Substitutions in a minibinder against a Pirellulaceae protein

The target is the gamma-glutamylcyclotransferase AIG2-like domain-containing protein from Pirellulaceae.

Target sequence: MAHEITPFFAYGTLKRGEEREKLWPARPLTVVTAFTQGRLYELGEYPGLVHGEDRIQGELWIFKHRDAANVLKALDEIEGYPRLYGREELPCETFDGQEISATTYLYADPDKLTDERRILPDENGVVVWKRQSIW

Starting binder, the first reference: QLLRSLSSEEQKKARAERIVEIFRQQEDQETLRQLLAFQEQSDEDDDDEDEVYEEIKRSAMEKYEKLMVAFAKANGLDHFIPKMLRYFRSN

Backbone model:
Amino acid sequence: MAHEITPFFAYGTLKRGEEREKLWPARPLTVVTAFTQGRLYELGEYPGLVHGEDRIQGELWIFKHRDAANVLKALDEIEGYPRLYGREELPCETFDGQEISATTYLYADPDKLTDERRILPDENGVVVWKRQSIW
Amino acid sequence: QLLRSLSSEEQKKARAERIVEIFRQQEDQETLRQLLAFQEQSDEDDDDEDEVYEEIKRSAMEKYEKLMVAFAKANGLDHFIPKMLRYFRSN
Repeated sequence: MAHEITPFFAYGTLKRGEEREKLWPARPLTVVTAFTQGRLYELGEYPGLVHGEDRIQGELWIFKHRDAANVLKALDEIEGYPRLYGREELPCETFDGQEISATTYLYADPDKLTDERRILPDENGVVVWKRQSIW
Repeated sequence: QLLRSLSSEEQKKARAERIVEIFRQQEDQETLRQLLAFQEQSDEDDDDEDEVYEEIKRSAMEKYEKLMVAFAKANGLDHFIPKMLRYFRSN
């Protein structure tokens, strides 16, 4: 697999324009808007993703295979793996229908999540986490 | 809402920003498509893959930069083009 690429799905503070974007330890080959299935919760300073059937918007961060171990190590520290977030491969889809499975961090303790914190779909049926409005 | 009171110039700026975002997305999607296609080809030539990755990105960026500029001109947004290019290239 000489030309293999390694995708990560970011839905929270690691996204472009969000607080922790600068913490990625390598330059990605590209970053693409994408969707996965799940359920997303607002936790105040960051979101938590768990399994579910909502359409979750995030980003695929695509790296060279040789960068994968370094990126994974850095993300494990950033996400507090495994205590705060676990991880697994989730199927993702881009706007133009490309399908790829990507490493995704999921909140480790879904029992602590309450319905009041669930981020609801917008008018297009899409769930996305973003910084609170400055209004 | 406050957005409904935007000046004509603020409305054009917002439109230019949305146009940049659309073309960024299209370029990113084409880059990913080409990366996946390249991933499937490989058997024997590994020494130049970084050059291929860079060329895939450069080619897609050049294409969509030109399309974005043409679209901006067609929509009367000429004076925003320098800013749109700066944002588009910042990736």

All structures and outcomes here are computed predictions, and none has been measured.

Q: On the binder's first helix, Leu32 rests against target Ile62 and Gln98, while Ser42, in a binder loop, has no stable partner. What does L32A+S42H do?

A: The candidate is a poorer predicted binder than the reference. Ala32 lies against target Val32, His42 grazes target His65, and the binder shifts position. Alanine is probably too short to fill the leucine's place.

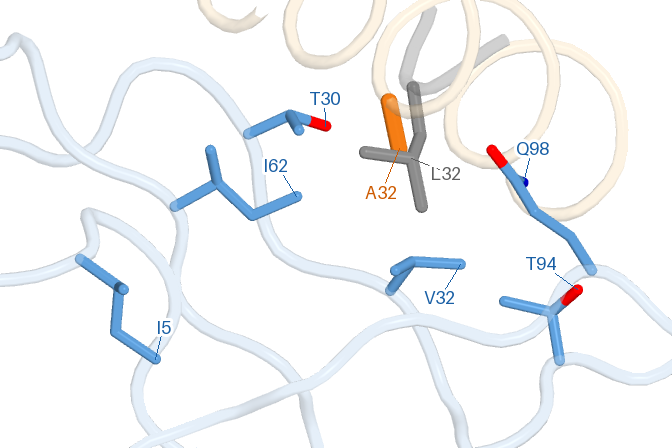
L32A near target Val32, Ile62 and Gln98, with the old side chain gray, the new one orange and target residues blue. Dashes in these pictures mark polar contacts in a single prediction; a bond that most other predictions lack is treated as absent in the text.

Q: Binder Asp28 forms a salt bridge with target Arg16 and touches Val31 and Val32. Binder Gln39 meets target His3 and Glu4 and hydrogen-bonds to the Ile5 backbone. How does D28V+Q39E fare?

A: It is computed to be strongly unfavorable. No reliable placement emerges, so new contacts are unknown. Valine cannot pair with arginine, and glutamate lacks glutamine's hydrogen-bond donor; either loss could be responsible.

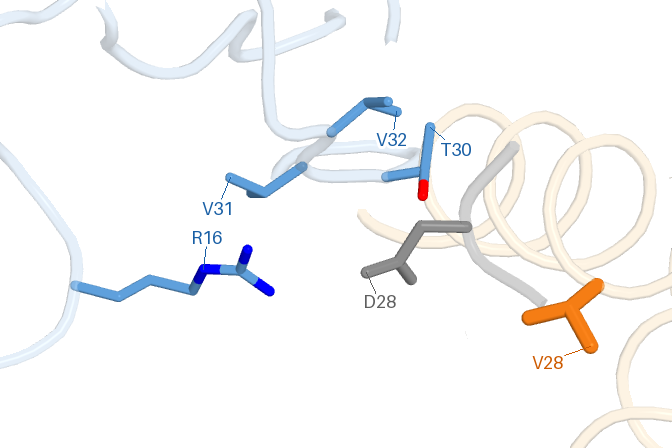
D28V laid onto the reference pose, with target Arg16, Val31 and Val32.

Q: What about L2I+D28F, which changes the binder's noncontacting Leu2 and again replaces the aspartate paired with target Arg16?

A: This candidate is far inferior by the score. Ile2 stays unengaged, and Phe28 keeps only the contact with target Val32. Binder Gln29, Leu32 and Arg33 lose contacts with target Gln98, suggesting that the ring both removes a polar link and disturbs its neighbors.

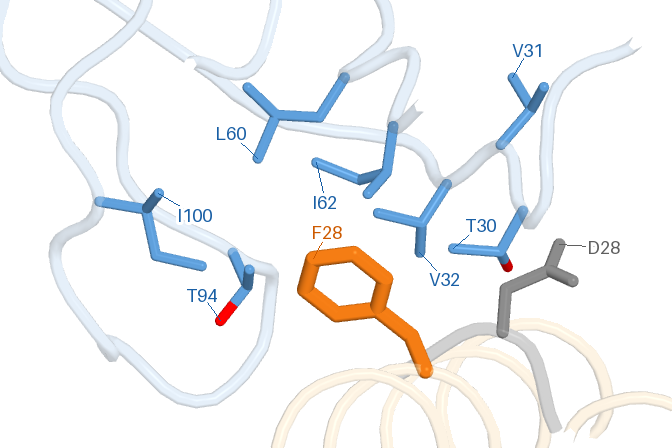
D28F with target Val31, Val32, Leu60 and Ile62.

Q: Binder Gln25 touches target Phe95, and Tyr53, on the binder's second helix, lies against target Leu29 and Lys64. What follows from Q25I+Y53L?

A: The pair is predicted to be deleterious. Ile25 still meets target Phe95, but Leu53 reaches only target Leu29, and contacts with target Gln98 disappear. Leucine may cover this patch less well than a broad aromatic ring.

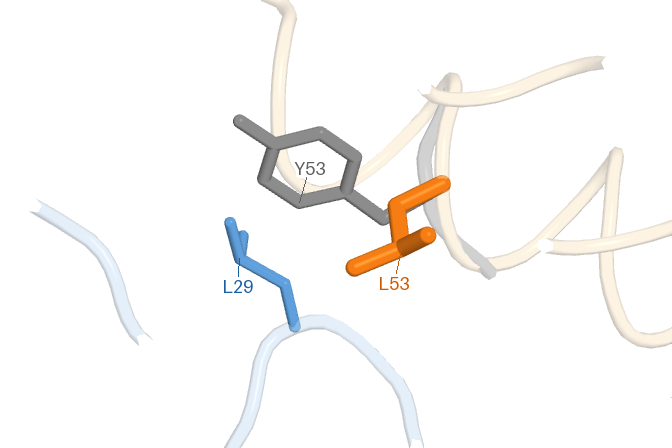
Y53L beside target Leu29, with the old binder laid onto the new pose.

Q: On the binder's first helix, Glu17 has no lasting contact and Leu36 touches target Ile5. How does E17K+L36R compare?

A: It is a better predicted binder and becomes the reference. Lys17 hydrogen-bonds to target Ser133 and lies against Trp135, while Arg36 bonds to the target's Glu99 backbone and touches Ile100. Binder Gln25 also gains hydrogen bonds to target Thr33. Both new side chains plausibly help by combining a long nonpolar stem with a donor tip, though their shares cannot be separated.

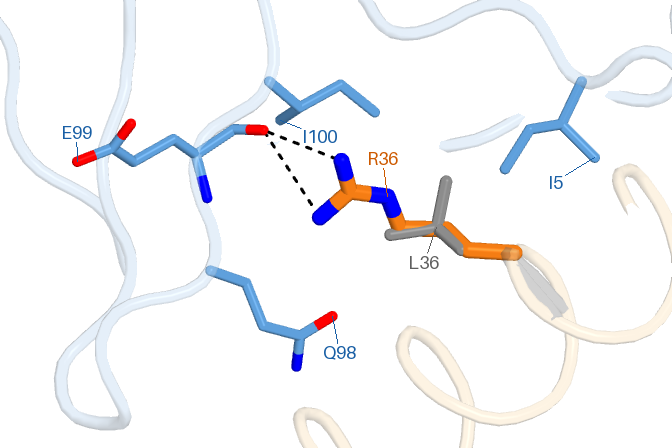
L36R with target Ile5, Gln98, Glu99 and Ile100.

Q: Binder Lys13 now touches target Trp135, and Glu49, on the binder's second helix, hydrogen-bonds to target His3 and pairs with Arg66. What does K13D+E49K do?

A: The candidate is less likely to bind, by the model. Asp13 adds a hydrogen bond to target Trp135, but Lys49 merely rests on target His3, and binder Lys17 and Gln25 lose hydrogen bonds. Reversing the charge near target Arg66 is a likely cost.

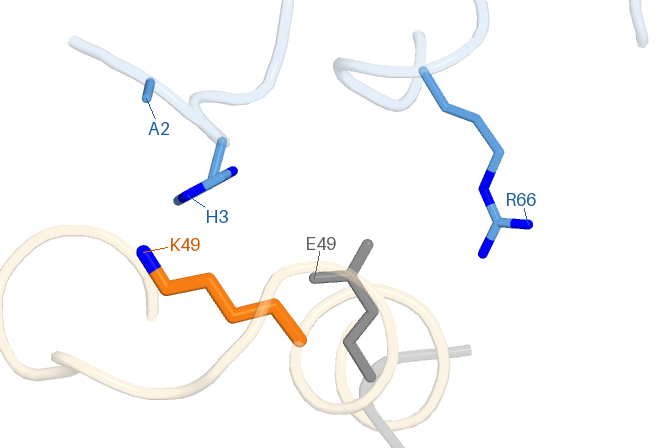
E49K with target Ala2, His3 and Arg66.

Q: Binder Leu32 sits against target Ile62 and Gln98, and binder Phe38 against target His3. What is expected of L32F+F38R?

A: It is a much poorer predicted binder. Phe32 additionally reaches target Val32, Leu60, Thr94 and Ile100, yet Arg38 finds no stable partner and binder Gln25 leaves target Thr33. The larger ring may change how the helix sits, and losing the His3 contact may add to the cost.

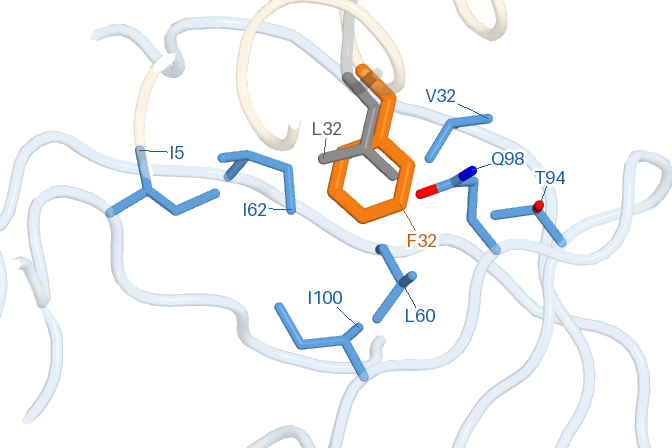
L32F among target Val32, Leu60, Ile62, Thr94, Gln98 and Ile100.

Q: Binder Gln29 lies along target Thr94, Phe95 and Asp96, bonding to the backbone of the latter two. How does Q29A+E49K fare, which also replaces the glutamate facing target His3 and Arg66?

A: It is inferior by the score. Ala29 keeps its own backbone bond to target Gln98 and some packing, but cannot make glutamine's side-chain bonds. Lys49 again forfeits the salt bridge. Either polar loss could explain the result.

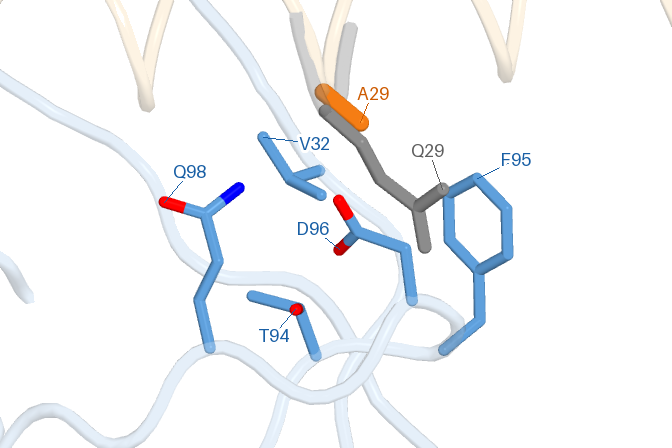
Q29A with target Thr94, Phe95, Asp96 and Gln98.

Q: Asp43, in a binder loop, brushes target Met1 and Ala2, while binder Asp50 forms salt bridges with target Lys64 and Arg66. What comes of D43T+D50N?

A: The change is computed to be unfavorable. Thr43 has no regular contact, and Asn50 hydrogen-bonds to both basic residues. A neutral amide probably suits this positive patch less well than a carboxylate.

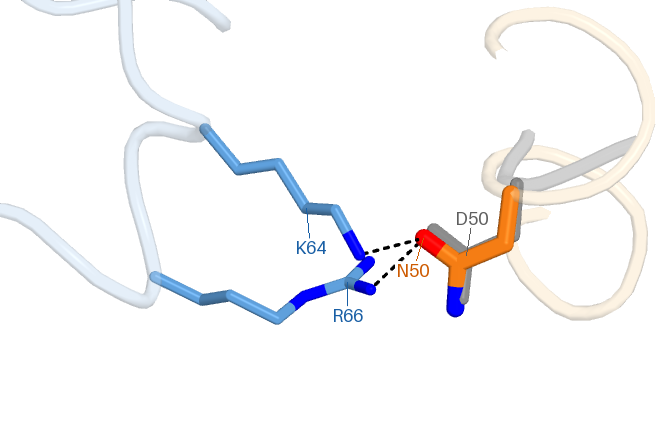
D50N with target Lys64 and Arg66.

Q: Binder Gln25 bonds to target Thr33 and touches Phe95, and binder Tyr53 covers target Leu29 and Lys64. What about Q25S+Y53K?

A: By the model, it is far less likely to bind. Ser25 only skims target Phe95. Lys53 keeps target Leu29 and bonds to the His3 backbone, but leaves Lys64. Serine seems too short to reach target Thr33, and lysine may be unwelcome beside another lysine.

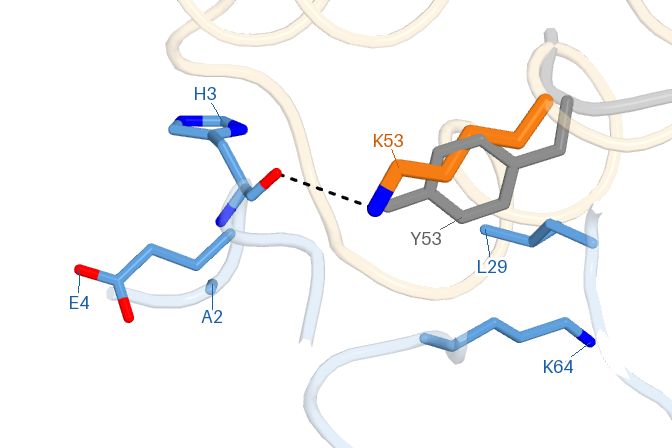
Y53K with target His3, Leu29 and Lys64.

Q: Binder Ala16 touches target Trp135, while binder Arg33 pairs with target Asp96 and contacts Gln98. How does A16V+R33S compare?

A: These substitutions are predicted to be deleterious. Val16 loses hold of the tryptophan, and Ser33 makes only glancing contact with target Gln98. The missing salt bridge is a plausible cause, though branched valine may also fit poorly.

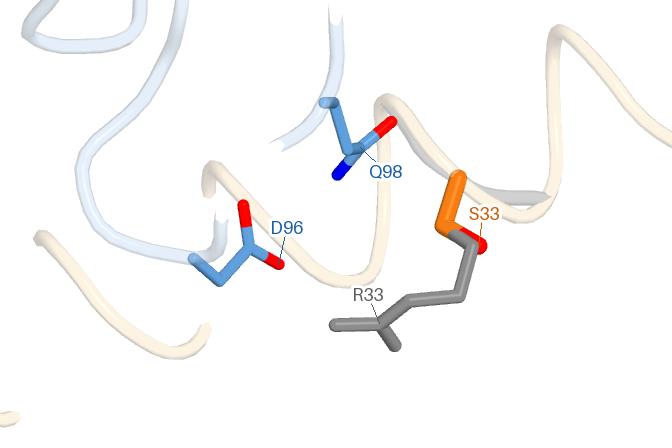
R33S with target Asp96 and Gln98.

Q: Binder Arg33 and Glu49 form salt bridges with target Asp96 and Arg66, respectively. What does R33A+E49R do?

A: It gives a poorer predicted binder. Ala33 retains only its backbone bond to target Gln98, and Arg49 has no stable partner. A new bridge from binder Glu54 to target Lys64 apparently fails to make up for the lost charge pairs.

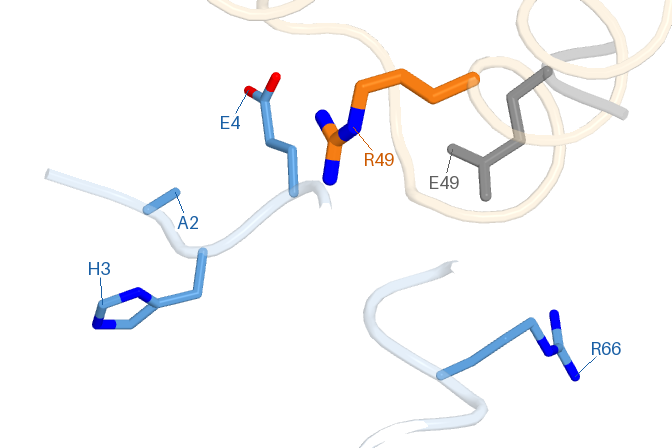
E49R with target His3, Glu4 and Arg66.

Q: Binder Lys13 rests on target Trp135, and binder Asp28 pairs with target Arg16 beside Val31 and Val32. How does K13D+D28N fare?

A: It is superior by the score and becomes the reference. Asp13 touches and hydrogen-bonds to target Trp135. Asn28 hydrogen-bonds to target Arg16 and keeps both valine contacts, so size and polarity may matter more there than charge. K13D also appeared in an unfavorable pair, and neither substitution is tested alone.

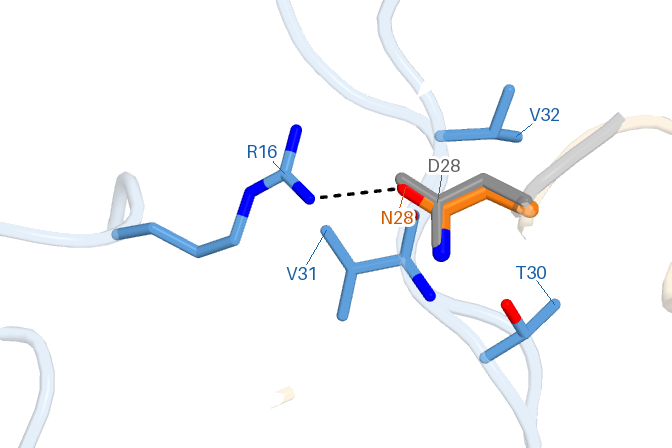
D28N with target Arg16, Val31 and Val32.

Q: Binder Gln39 bonds to the target's Ile5 backbone, and Lys83, on the binder's third helix, touches target Trp135. What follows from Q39P+K83E?

A: The pair is predicted to be severely deleterious, and the binder cannot be placed with confidence. Proline lacks the side-chain amide and may distort the first helix, although the charge reversal at position 83 could contribute.

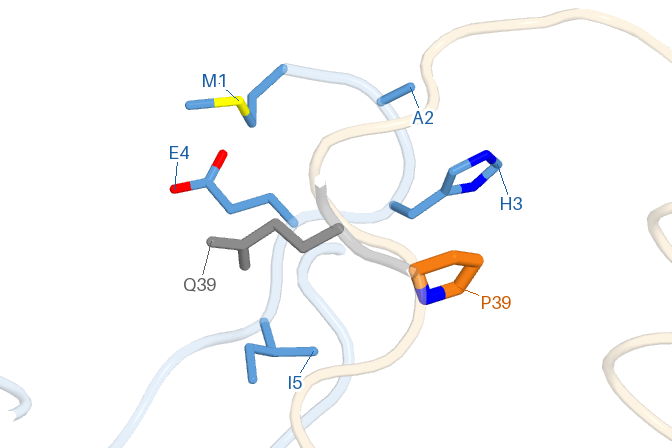
Q39P laid onto the reference pose, with target His3, Glu4 and Ile5.

Q: Binder Arg36 reaches the target's Glu99 backbone and Ile100, while binder Glu49 now only grazes target His3. What about R36N+E49D?

A: The candidate is far inferior by the score. Asn36 scarcely reaches target Ile5 and Gln98, and Asp49 is unengaged. Both side chains are shorter, and lost reach probably matters more at position 36, which had the more substantial contacts.

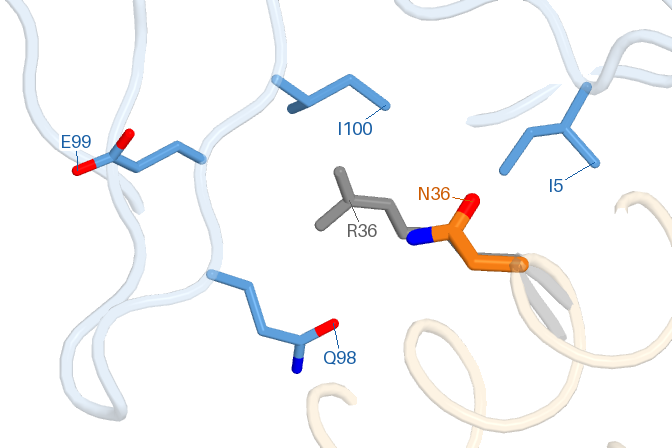
R36N with target Ile5, Gln98, Glu99 and Ile100.

Q: Binder Asp13 and Ala16 both lie against target Trp135, the aspartate also hydrogen-bonding to it. What does D13N+A16S do?

A: It is predicted to be about neutral, and the reference stays. Asn13 and Ser16 preserve those contacts, while binder Asn28 trades its bond to target Arg16 for bonds to Thr30 and Val31. The tryptophan seems to tolerate neighbors of similar size.

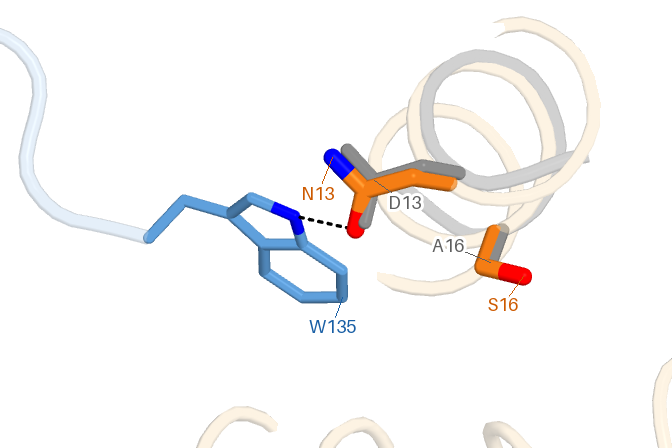
D13N+A16S with target Trp135.

Q: Binder Val20 and Lys83 also touch target Trp135. How does V20W+K83Y compare?

A: It is computed to be unfavorable. Neither new ring engages the target steadily, and binder Asp13 and Ala16 lose the tryptophan too. Bulky aromatics may crowd the space that smaller residues leave for it.

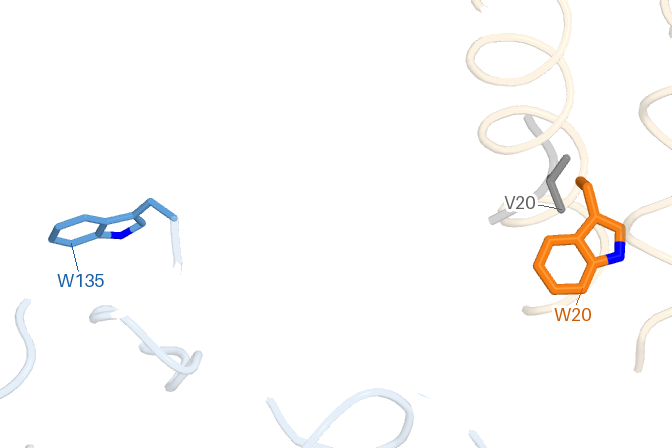
V20W with target Trp135.

Q: Binder Gln25 engages target Thr33 and Phe95, and binder Leu32 meets target Ile62 and Gln98. What is expected of Q25L+L32F?

A: This is a much poorer predicted binder. Leu25 keeps target Phe95 but loses Thr33. Phe32 again spreads across the target's strands, while binder Lys17 and Asn28 lose their bonds to target Ser133 and Arg16. Extra packing may come at the expense of polar contacts, though L32F is never tested alone.

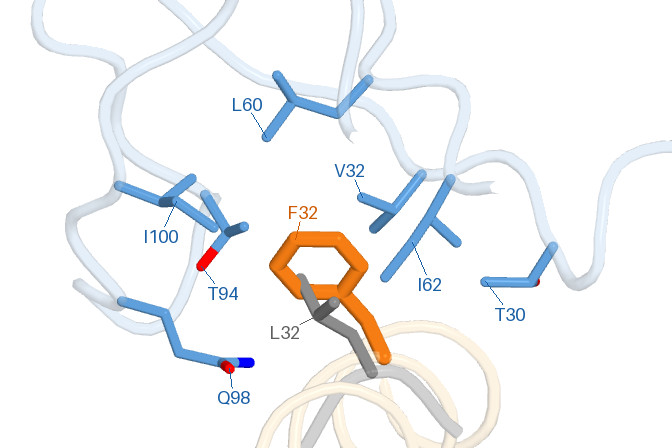
L32F among target Thr30, Val32, Leu60, Ile62 and Ile100.

Q: Binder Lys17 contacts target Ser133 and Trp135, and binder Arg33 pairs with target Asp96 and touches Gln98. How does K17A+R33T fare?

A: It is much less likely to bind, by the model, and no dependable pose results. Shortening both side chains probably removes anchors at separate points along the first helix.

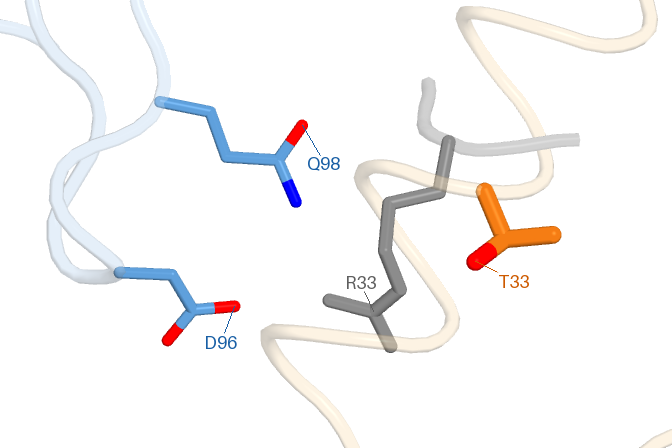
R33T with target Asp96 and Gln98.

The best design overall carries K13D+E17K+D28N+L36R. It is a better predicted binder than the start, with a confidently modelled interface.

Final sequence: QLLRSLSSEEQKDARAKRIVEIFRQQENQETLRQLRAFQEQSDEDDDDEDEVYEEIKRSAMEKYEKLMVAFAKANGLDHFIPKMLRYFRSN

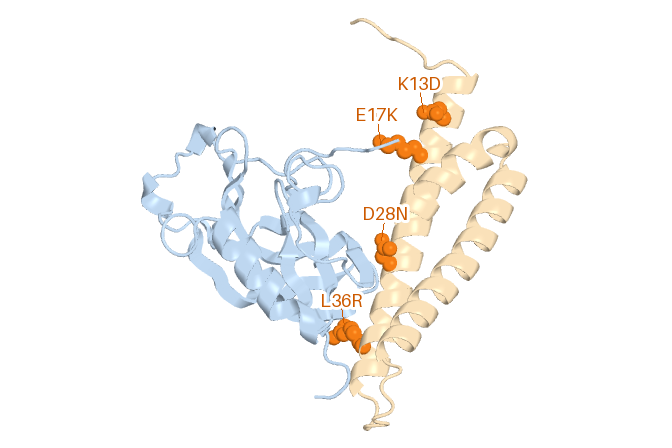
The final complex, with the target pale blue, the binder pale orange and side chains that differ from the start as orange spheres.

The predictions favor a first helix that lies along the target's strands and reaches its loops with polar side chains. Since substitutions came in pairs, each preference is an inference. Glutamines at binder positions 25, 29 and 39 bond to the target's backbone. Position 28 suits a compact polar residue near target Arg16, and position 32 suits leucine over alanine or phenylalanine. Arginines at 33 and 36 reach target Asp96 and the Glu99 backbone, respectively.

Around target Trp135, the model favors a hydrogen-bond acceptor at binder position 13, a small residue at 16, valine at 20, and lysines at 17 and 83. On the binder's second helix, it favors Glu49 and Asp50 near the target's Lys64 and Arg66 patch, and Tyr53 over target Leu29.

The predictions argue against nonpolar residues at binder positions 25 and 28, added aromatic bulk at 20, 32 and 83, short side chains at 29, 33 and 36, proline at 39, and positive charge at 49 or 53.